Side-chain substitutions in a minibinder against RsfS

The target is the bacterial ribosomal silencing factor RsfS.

Target sequence: MLSAARIAAEAALAKKAEDVVILDVRGLTSYADYFVLATGTSDRQVMAIADSIQEEMRKAGHRELGIEGYELGEWVLLDFGDVVAHVFDEETRRLYDIEGLWAEAPRISME

Starting binder: MLSLRYLVLFLGALREFGYPPPRDPEEFERLRREFEEGVERRLRSGLTPREIAYEAAREAIERVRRR

The predicted pose of the binder on its target:
Amino acid sequence: MLSAARIAAEAALAKKAEDVVILDVRGLTSYADYFVLATGTSDRQVMAIADSIQEEMRKAGHRELGIEGYELGEWVLLDFGDVVAHVFDEETRRLYDIEGLWAEAPRISME
Amino acid sequence: MLSLRYLVLFLGALREFGYPPPRDPEEFERLRREFEEGVERRLRSGLTPREIAYEAAREAIERVRRR
């Protein structure tokens, strides 16, 4: 499952996403193993990042179970089961502060 | 309204507030629904999303416990 999270994170980086973070939530909740966070600088970039994640995860055989928020490009949630990706614009990421709510989650660094 | 984004906020708020999610699915869904209603009541309140989530979770727990 970490490999799937890294695929999502790399797909975001391929679209020049900022502040890409993997949070290890396995010890904190049963609803996912990893959250992947990424930021776009515009609604169009947020949508492009989400498109990239969908495409690369699908190519790797990870089925998308759900998507929310795509049309507004402010907070797109992509649910792959054990991996949940969150693509924000900058203001919305600060406003909701998902990292703060899950501050105890170990962060997995991207190279 | 039940959404995946509200679920993420809900689970995060419960963790920060120190309340384990109920194991019984019906109790879990009642708590989640009360939480979402609490969030909706606090939109445009001037509170940050974390403050809203925390207060909505506290209120939801209180409402379910009276049952």

All structures and binding effects here are computed estimates, and only experiments could confirm them.

The first variant of the binder is p.Pro49Glu. Pro49, in the third helix, rests against the target's Leu95 and Tyr96. Binding is predicted to be about the same, and the starting design remains the incumbent, the best so far. The variant has no reliable pose, so the tie says little about whether glutamate can take over those contacts.

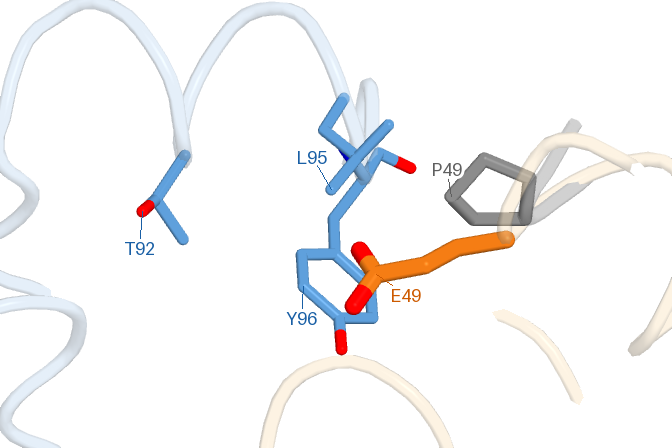
Here p.Pro49Glu is overlaid on the earlier pose near target Thr92, Leu95 and Tyr96, with the old side chain gray, the new one orange and target residues blue. Here and below, any dashes link polar atoms that lie close in one sampled model; only those that persist from model to model count as bonds in the text.

Next, p.Val8Leu is paired with p.Arg50Asp. Val8, in the first helix, packs against target Phe35 and His86, while Arg50 forms a salt bridge with target Asp97 and lies along Gly100 and Leu101. The pair is predicted to weaken binding. No dependable pose emerges. Leucine may crowd its site, or aspartate may repel Asp97, and this variant cannot separate the two.

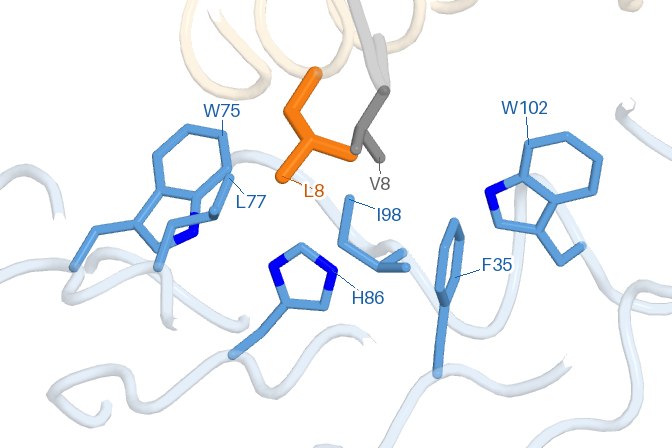
The p.Val8Leu site is shown with target Phe35, Trp75, Leu77, His86, Ile98 and Trp102.

Taken alone, p.Arg50Asp replaces that same salt-bridging arginine and keeps Val8. It ranks lower than the incumbent. The pose is uncertain, but a short, negative side chain would plausibly repel target Asp97 and cover less of Leu101. This substitution could account for the previous loss, which leaves leucine at position 8 unjudged.

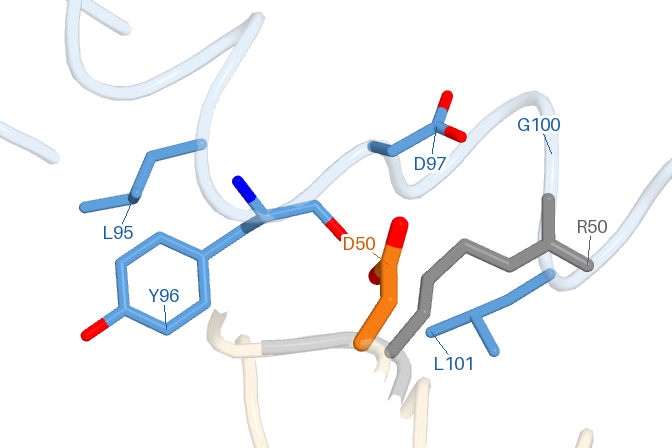
An overlay on the earlier pose places p.Arg50Asp by target Asp97, Gly100 and Leu101.

With p.Arg5Tyr, the change falls on a well-connected residue of the first helix. Arg5 makes a salt bridge and a backbone hydrogen bond with target Glu68, hydrogen bonds to the backbone of Trp75, and packs against Glu68, Trp75 and Leu77. A weaker binder is expected. The model gives no trustworthy placement, though tyrosine probably cannot match arginine's combination of reach, positive charge and hydrogen bond donors.

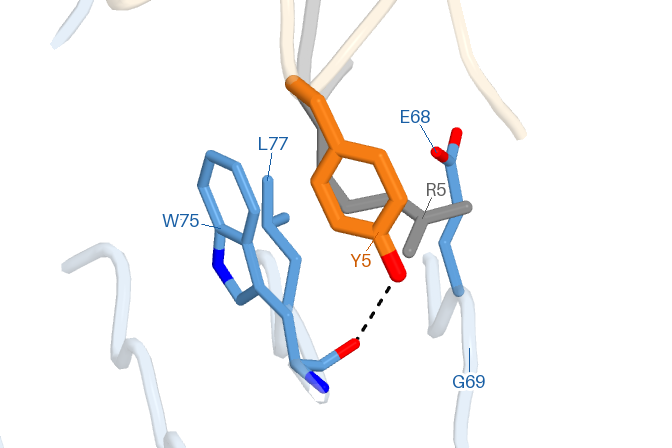
Target Glu68, Gly69, Trp75 and Leu77 surround p.Arg5Tyr.

In p.Arg50Lys, another long, basic residue replaces the arginine that touches target Asp97, Gly100 and Leu101. Predicted binding is essentially unchanged, and the incumbent stays. Lysine keeps the salt bridge to Asp97 and the packing on Leu101, which suggests that arginine's guanidinium group is dispensable here.

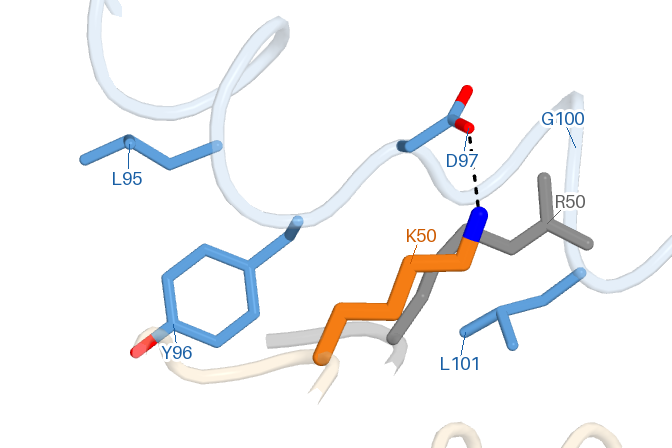
The p.Arg50Lys substitution appears beside target Asp97, Gly100 and Leu101.

The following variant combines p.Leu4Ala and p.Arg5Glu. Leu4 lies against target Glu68, Leu77 and Asp79 and has a backbone hydrogen bond to Glu68, which is also Arg5's salt bridge partner. Together they are predicted to impair binding. Without a credible pose the reason is an inference: alanine gives up packing surface, and glutamate brings a like charge toward Glu68. Either or both could be responsible.

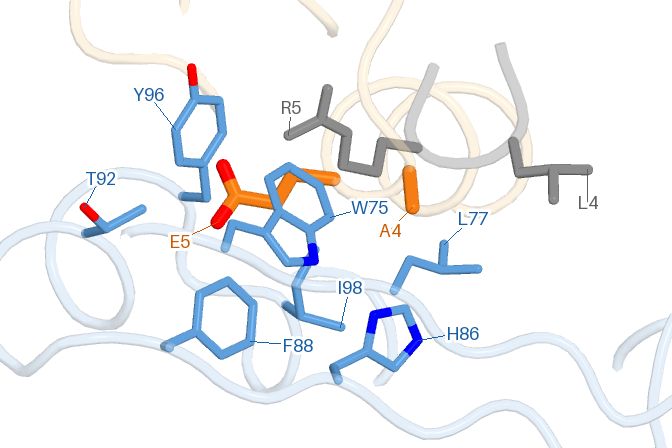
Laid onto the earlier pose, p.Arg5Glu and p.Leu4Ala are shown with target residues including Trp75, Leu77, His86 and Tyr96.

Then p.Ser3Leu, p.Val8Ala and p.Gly12Asp arrive together. Ser3, in a loop, only grazes target Glu68, Val8 meets Phe35 and His86, and Gly12 just brushes Leu101 and Trp102. This variant ranks lower. Its placement is unresolved, but alanine could leave a gap at position 8, and aspartate could force a charge against nonpolar target side chains. No single substitution can be blamed.

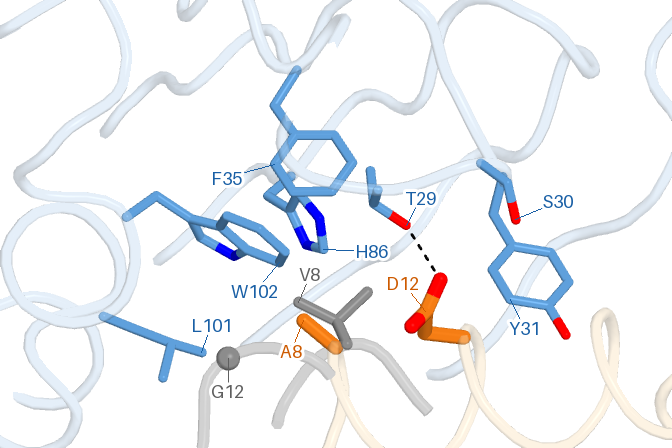
Both p.Val8Ala and p.Gly12Asp are drawn with target residues including Tyr31, Phe35, His86, Leu101 and Trp102.

Another variant carries p.Arg15Gln, p.Glu16Ile and p.Arg50Phe. Arg15 packs against target Leu28 and Trp102 and pairs with Glu104, Glu16 hardly reaches Leu101, and Arg50 bridges to Asp97. The set is predicted to improve binding and becomes the incumbent.

Gln15 keeps the packing and trades the salt bridge for a hydrogen bond to the backbone of target Leu28. Ile16 settles against Leu101. Phe50 covers target Tyr96, Asp97, Gly100 and Leu101, and its backbone hydrogen bonds to that of Leu95. Elsewhere, binder Val8 gains a backbone hydrogen bond to target Trp102, and binder Thr48 now touches Leu95. Better nonpolar coverage around Leu101 may outweigh the lost salt bridges, although the credit belongs to the set.

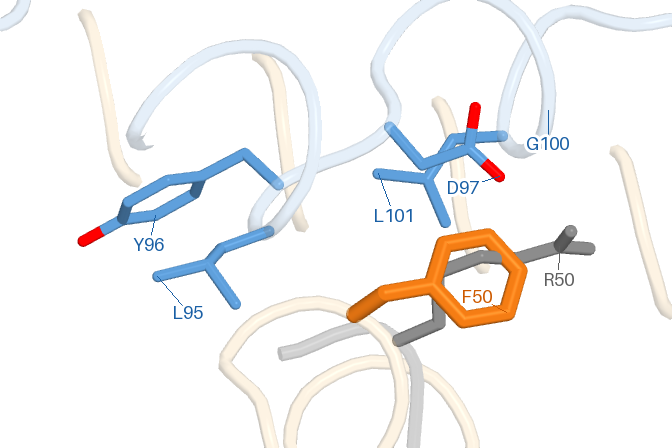
The p.Arg50Phe site is shown with target Leu95, Tyr96, Asp97, Gly100 and Leu101.

On this background come p.Leu7Lys and p.Phe50Tyr. Leu7 leans on target Tyr31, and Phe50 lies over Tyr96, Asp97, Gly100 and Leu101. The result is expected to be a weaker binder, so neither is kept. No pose is well supported. Both substitutions add a polar group to a nonpolar side chain used for packing, and either might be costly to bury.

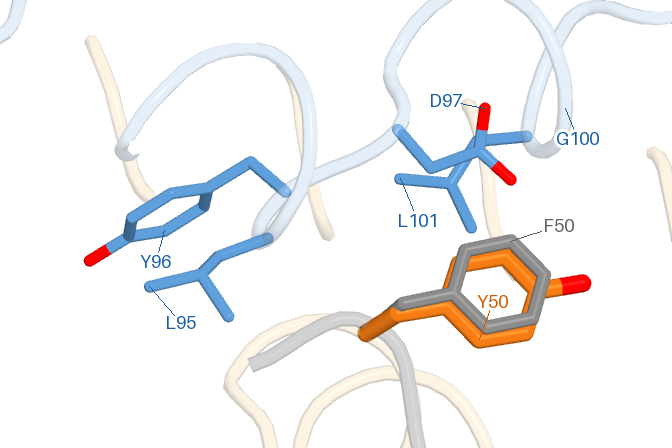
Target Leu95, Tyr96, Asp97, Gly100 and Leu101 frame p.Phe50Tyr.

Next are p.Leu4Lys and p.Tyr54Arg. In the incumbent, Leu4 touches target Tyr31, Glu68, Leu77 and Asp79, whereas Tyr54, in the third helix, has no consistent target contact. The variant is predicted to strengthen binding and takes over as incumbent. Lys4 forms a salt bridge with Asp79 while keeping the backbone hydrogen bond to Glu68 and the packing on Glu68 and Leu77. Arg54 makes no steady contact either, and binder Phe50 loses touch with target Tyr96. Lysine's hydrocarbon stem and charged tip seem suited to a patch that is partly nonpolar and partly acidic, but its effect is not isolated.

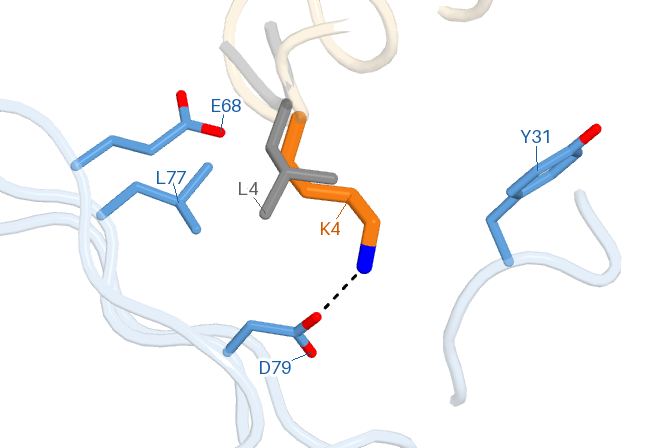
The p.Leu4Lys substitution is drawn among target Tyr31, Glu68, Leu77 and Asp79.

The substitution p.Leu9Ile moves a branch point in a first-helix side chain that packs against target Trp75 and Tyr96. It ranks higher and is carried forward. Ile9 touches the same aromatic residues, so the contacts do not explain the gain. Its shape may simply fit them better.

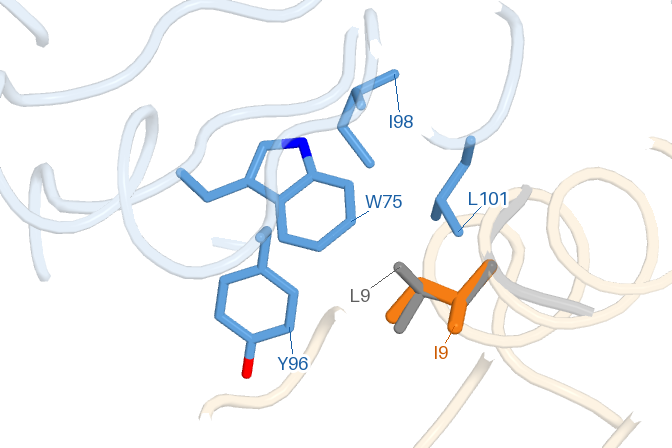
Target Trp75, Tyr96, Ile98 and Leu101 are shown around p.Leu9Ile.

Now p.Val8Thr joins p.Glu34Tyr. Val8 packs against target Tyr31, Phe35 and His86 and has its backbone hydrogen bond to Trp102. Glu34, in the second helix, makes no lasting target contact. A stronger binder is expected, and this becomes the incumbent.

Thr8 hydrogen bonds to target Tyr31, packs against Phe35, His86 and Ile98, and retains the bond to Trp102. Binder Lys4 picks up packing on Tyr31 and loses it on Glu68 and Asp79, though its hydrogen bond and salt bridge survive. Threonine offers nearly the shape of valine plus a hydroxyl, which is the likeliest explanation. Tyr34 has no steady target contact, but an indirect contribution cannot be excluded.

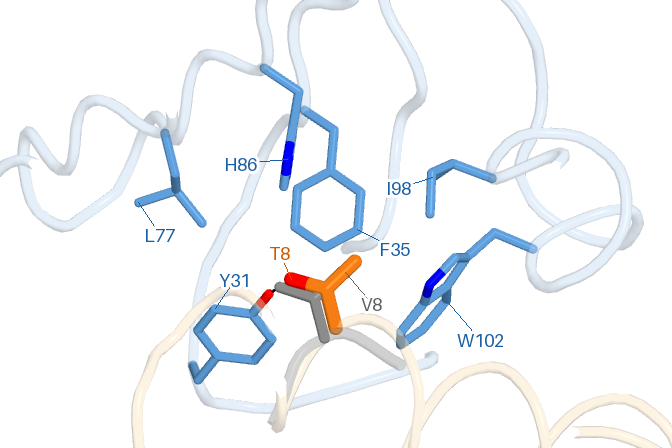
The p.Val8Thr site is shown with target Tyr31, Phe35, Leu77, His86, Ile98 and Trp102.

The next pairing is p.Ala13Glu with p.Pro49Met. Ala13 only skims target Leu101, and Pro49 sits against Leu95 and Tyr96. These are predicted to impair binding severely. There is no reliable pose to inspect. Glutamate may be unwelcome beside Leu101, and methionine lacks proline's rigidity, but the earlier tie with p.Pro49Glu cautions against blaming the loss of proline alone.

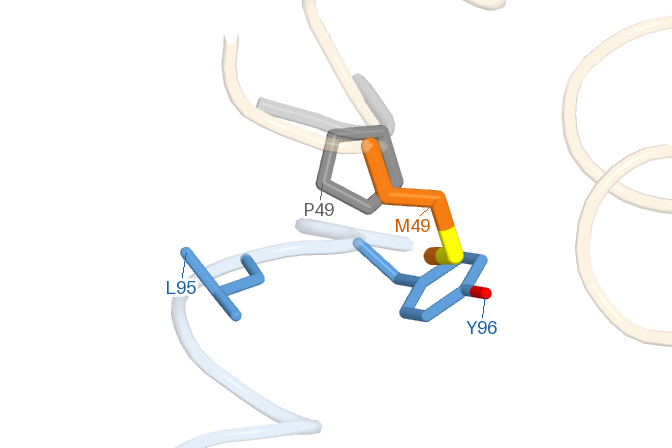
An overlay on the earlier pose shows p.Pro49Met by target Leu95 and Tyr96.

Another variant brings p.Ile9Met, p.Gln15Tyr and p.Thr48Gln. Ile9 meets target Trp75 and Tyr96, Gln15 packs against Leu28 and Trp102 while bonding to the Leu28 backbone, and Thr48, in a loop, touches Leu95. It ranks far lower than the incumbent. The model cannot place it with confidence. Tyrosine may lose glutamine's hydrogen bond, and the longer, more flexible residues at positions 9 and 48 may fit less snugly, but their shares are unknown.

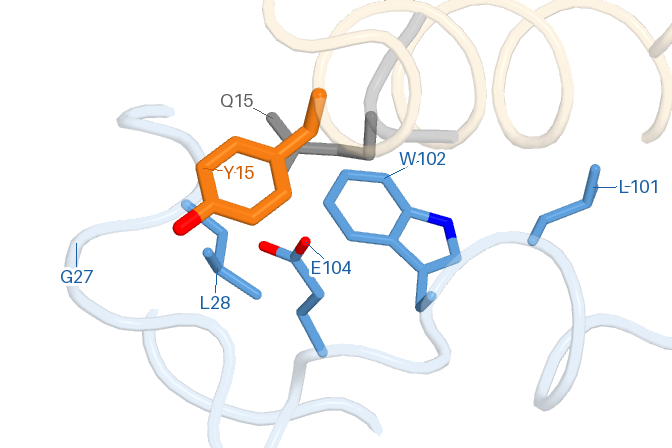
Placed on the earlier pose, p.Gln15Tyr appears with target Gly27, Leu28, Leu101, Trp102 and Glu104.

With p.Gly12Ser and p.Pro49Leu, the residues replaced are the glycine that lightly touches target Leu101 and Trp102 and the proline against Leu95 and Tyr96. This is expected to be a much weaker binder. Its pose is also uncertain. Both variants that add a side chain at position 12 fare worse, so space there may be tight, although each includes other substitutions.

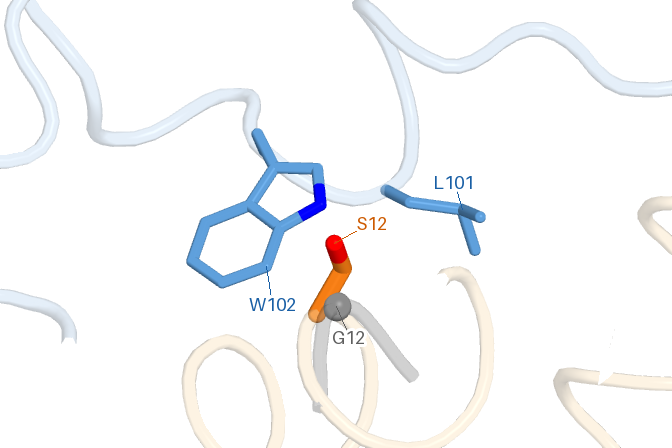
Target Leu101 and Trp102 are drawn beside p.Gly12Ser, overlaid on the earlier pose.

Then p.Lys4Asn is combined with p.Phe50Met. Lys4 pairs with target Asp79, packs against Tyr31 and Leu77, and has a backbone hydrogen bond to Glu68. Phe50 covers target Asp97, Gly100 and Leu101, with a backbone bond to Leu95. The combination is predicted to weaken binding sharply. Asn4 keeps the bond to Glu68 and packs on Glu68 and Leu77, but loses Tyr31 and the salt bridge. Met50 retains only Gly100 and Leu101. Thinner contact at both sites probably contributes.

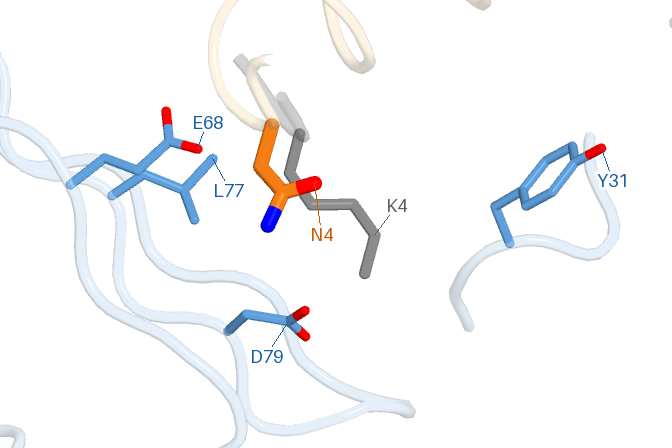
The p.Lys4Asn substitution is shown with target Tyr31, Glu68, Leu77 and Asp79.

The best design overall carries p.Leu4Lys, p.Val8Thr, p.Leu9Ile, p.Arg15Gln, p.Glu16Ile, p.Glu34Tyr, p.Arg50Phe and p.Tyr54Arg. It ranks far higher than the start, and its interface is predicted with confidence.

Final binder: MLSKRYLTIFLGALQIFGYPPPRDPEEFERLRRYFEEGVERRLRSGLTPFEIAREAAREAIERVRRR

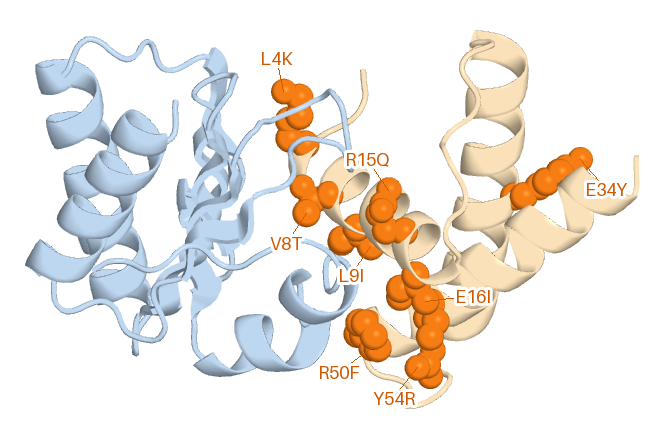
The whole final complex has the target in pale blue, the binder in pale orange and the side chains that differ from the start as orange spheres.

For this target, the predictions favor an interface carried by the binder's first helix and positions 48 to 50. Lys4 and Arg5 supply long, positive side chains for target Asp79 and Glu68, with stems that pack on Leu77. Position 8 suits a small branched residue, with threonine able to bond to target Tyr31. Nonpolar Ile9 meets target Trp75 and Tyr96, Leu11 meets Tyr31 and Trp102, and Ile16 meets Leu101, while Gln15 offers a hydrogen bond to the Leu28 backbone. Thr48 and Pro49 rest on target Leu95, and Phe50 gives a flat cover for the stretch from Asp97 to Leu101.

The predictions most directly disfavor aspartate at position 50 and tyrosine in place of Arg5. More tentatively, since the evidence comes from combined substitutions, they favor keeping Gly12, preserving side-chain reach at position 4, and avoiding new charges at positions 7 and 13 or an acidic residue at position 5.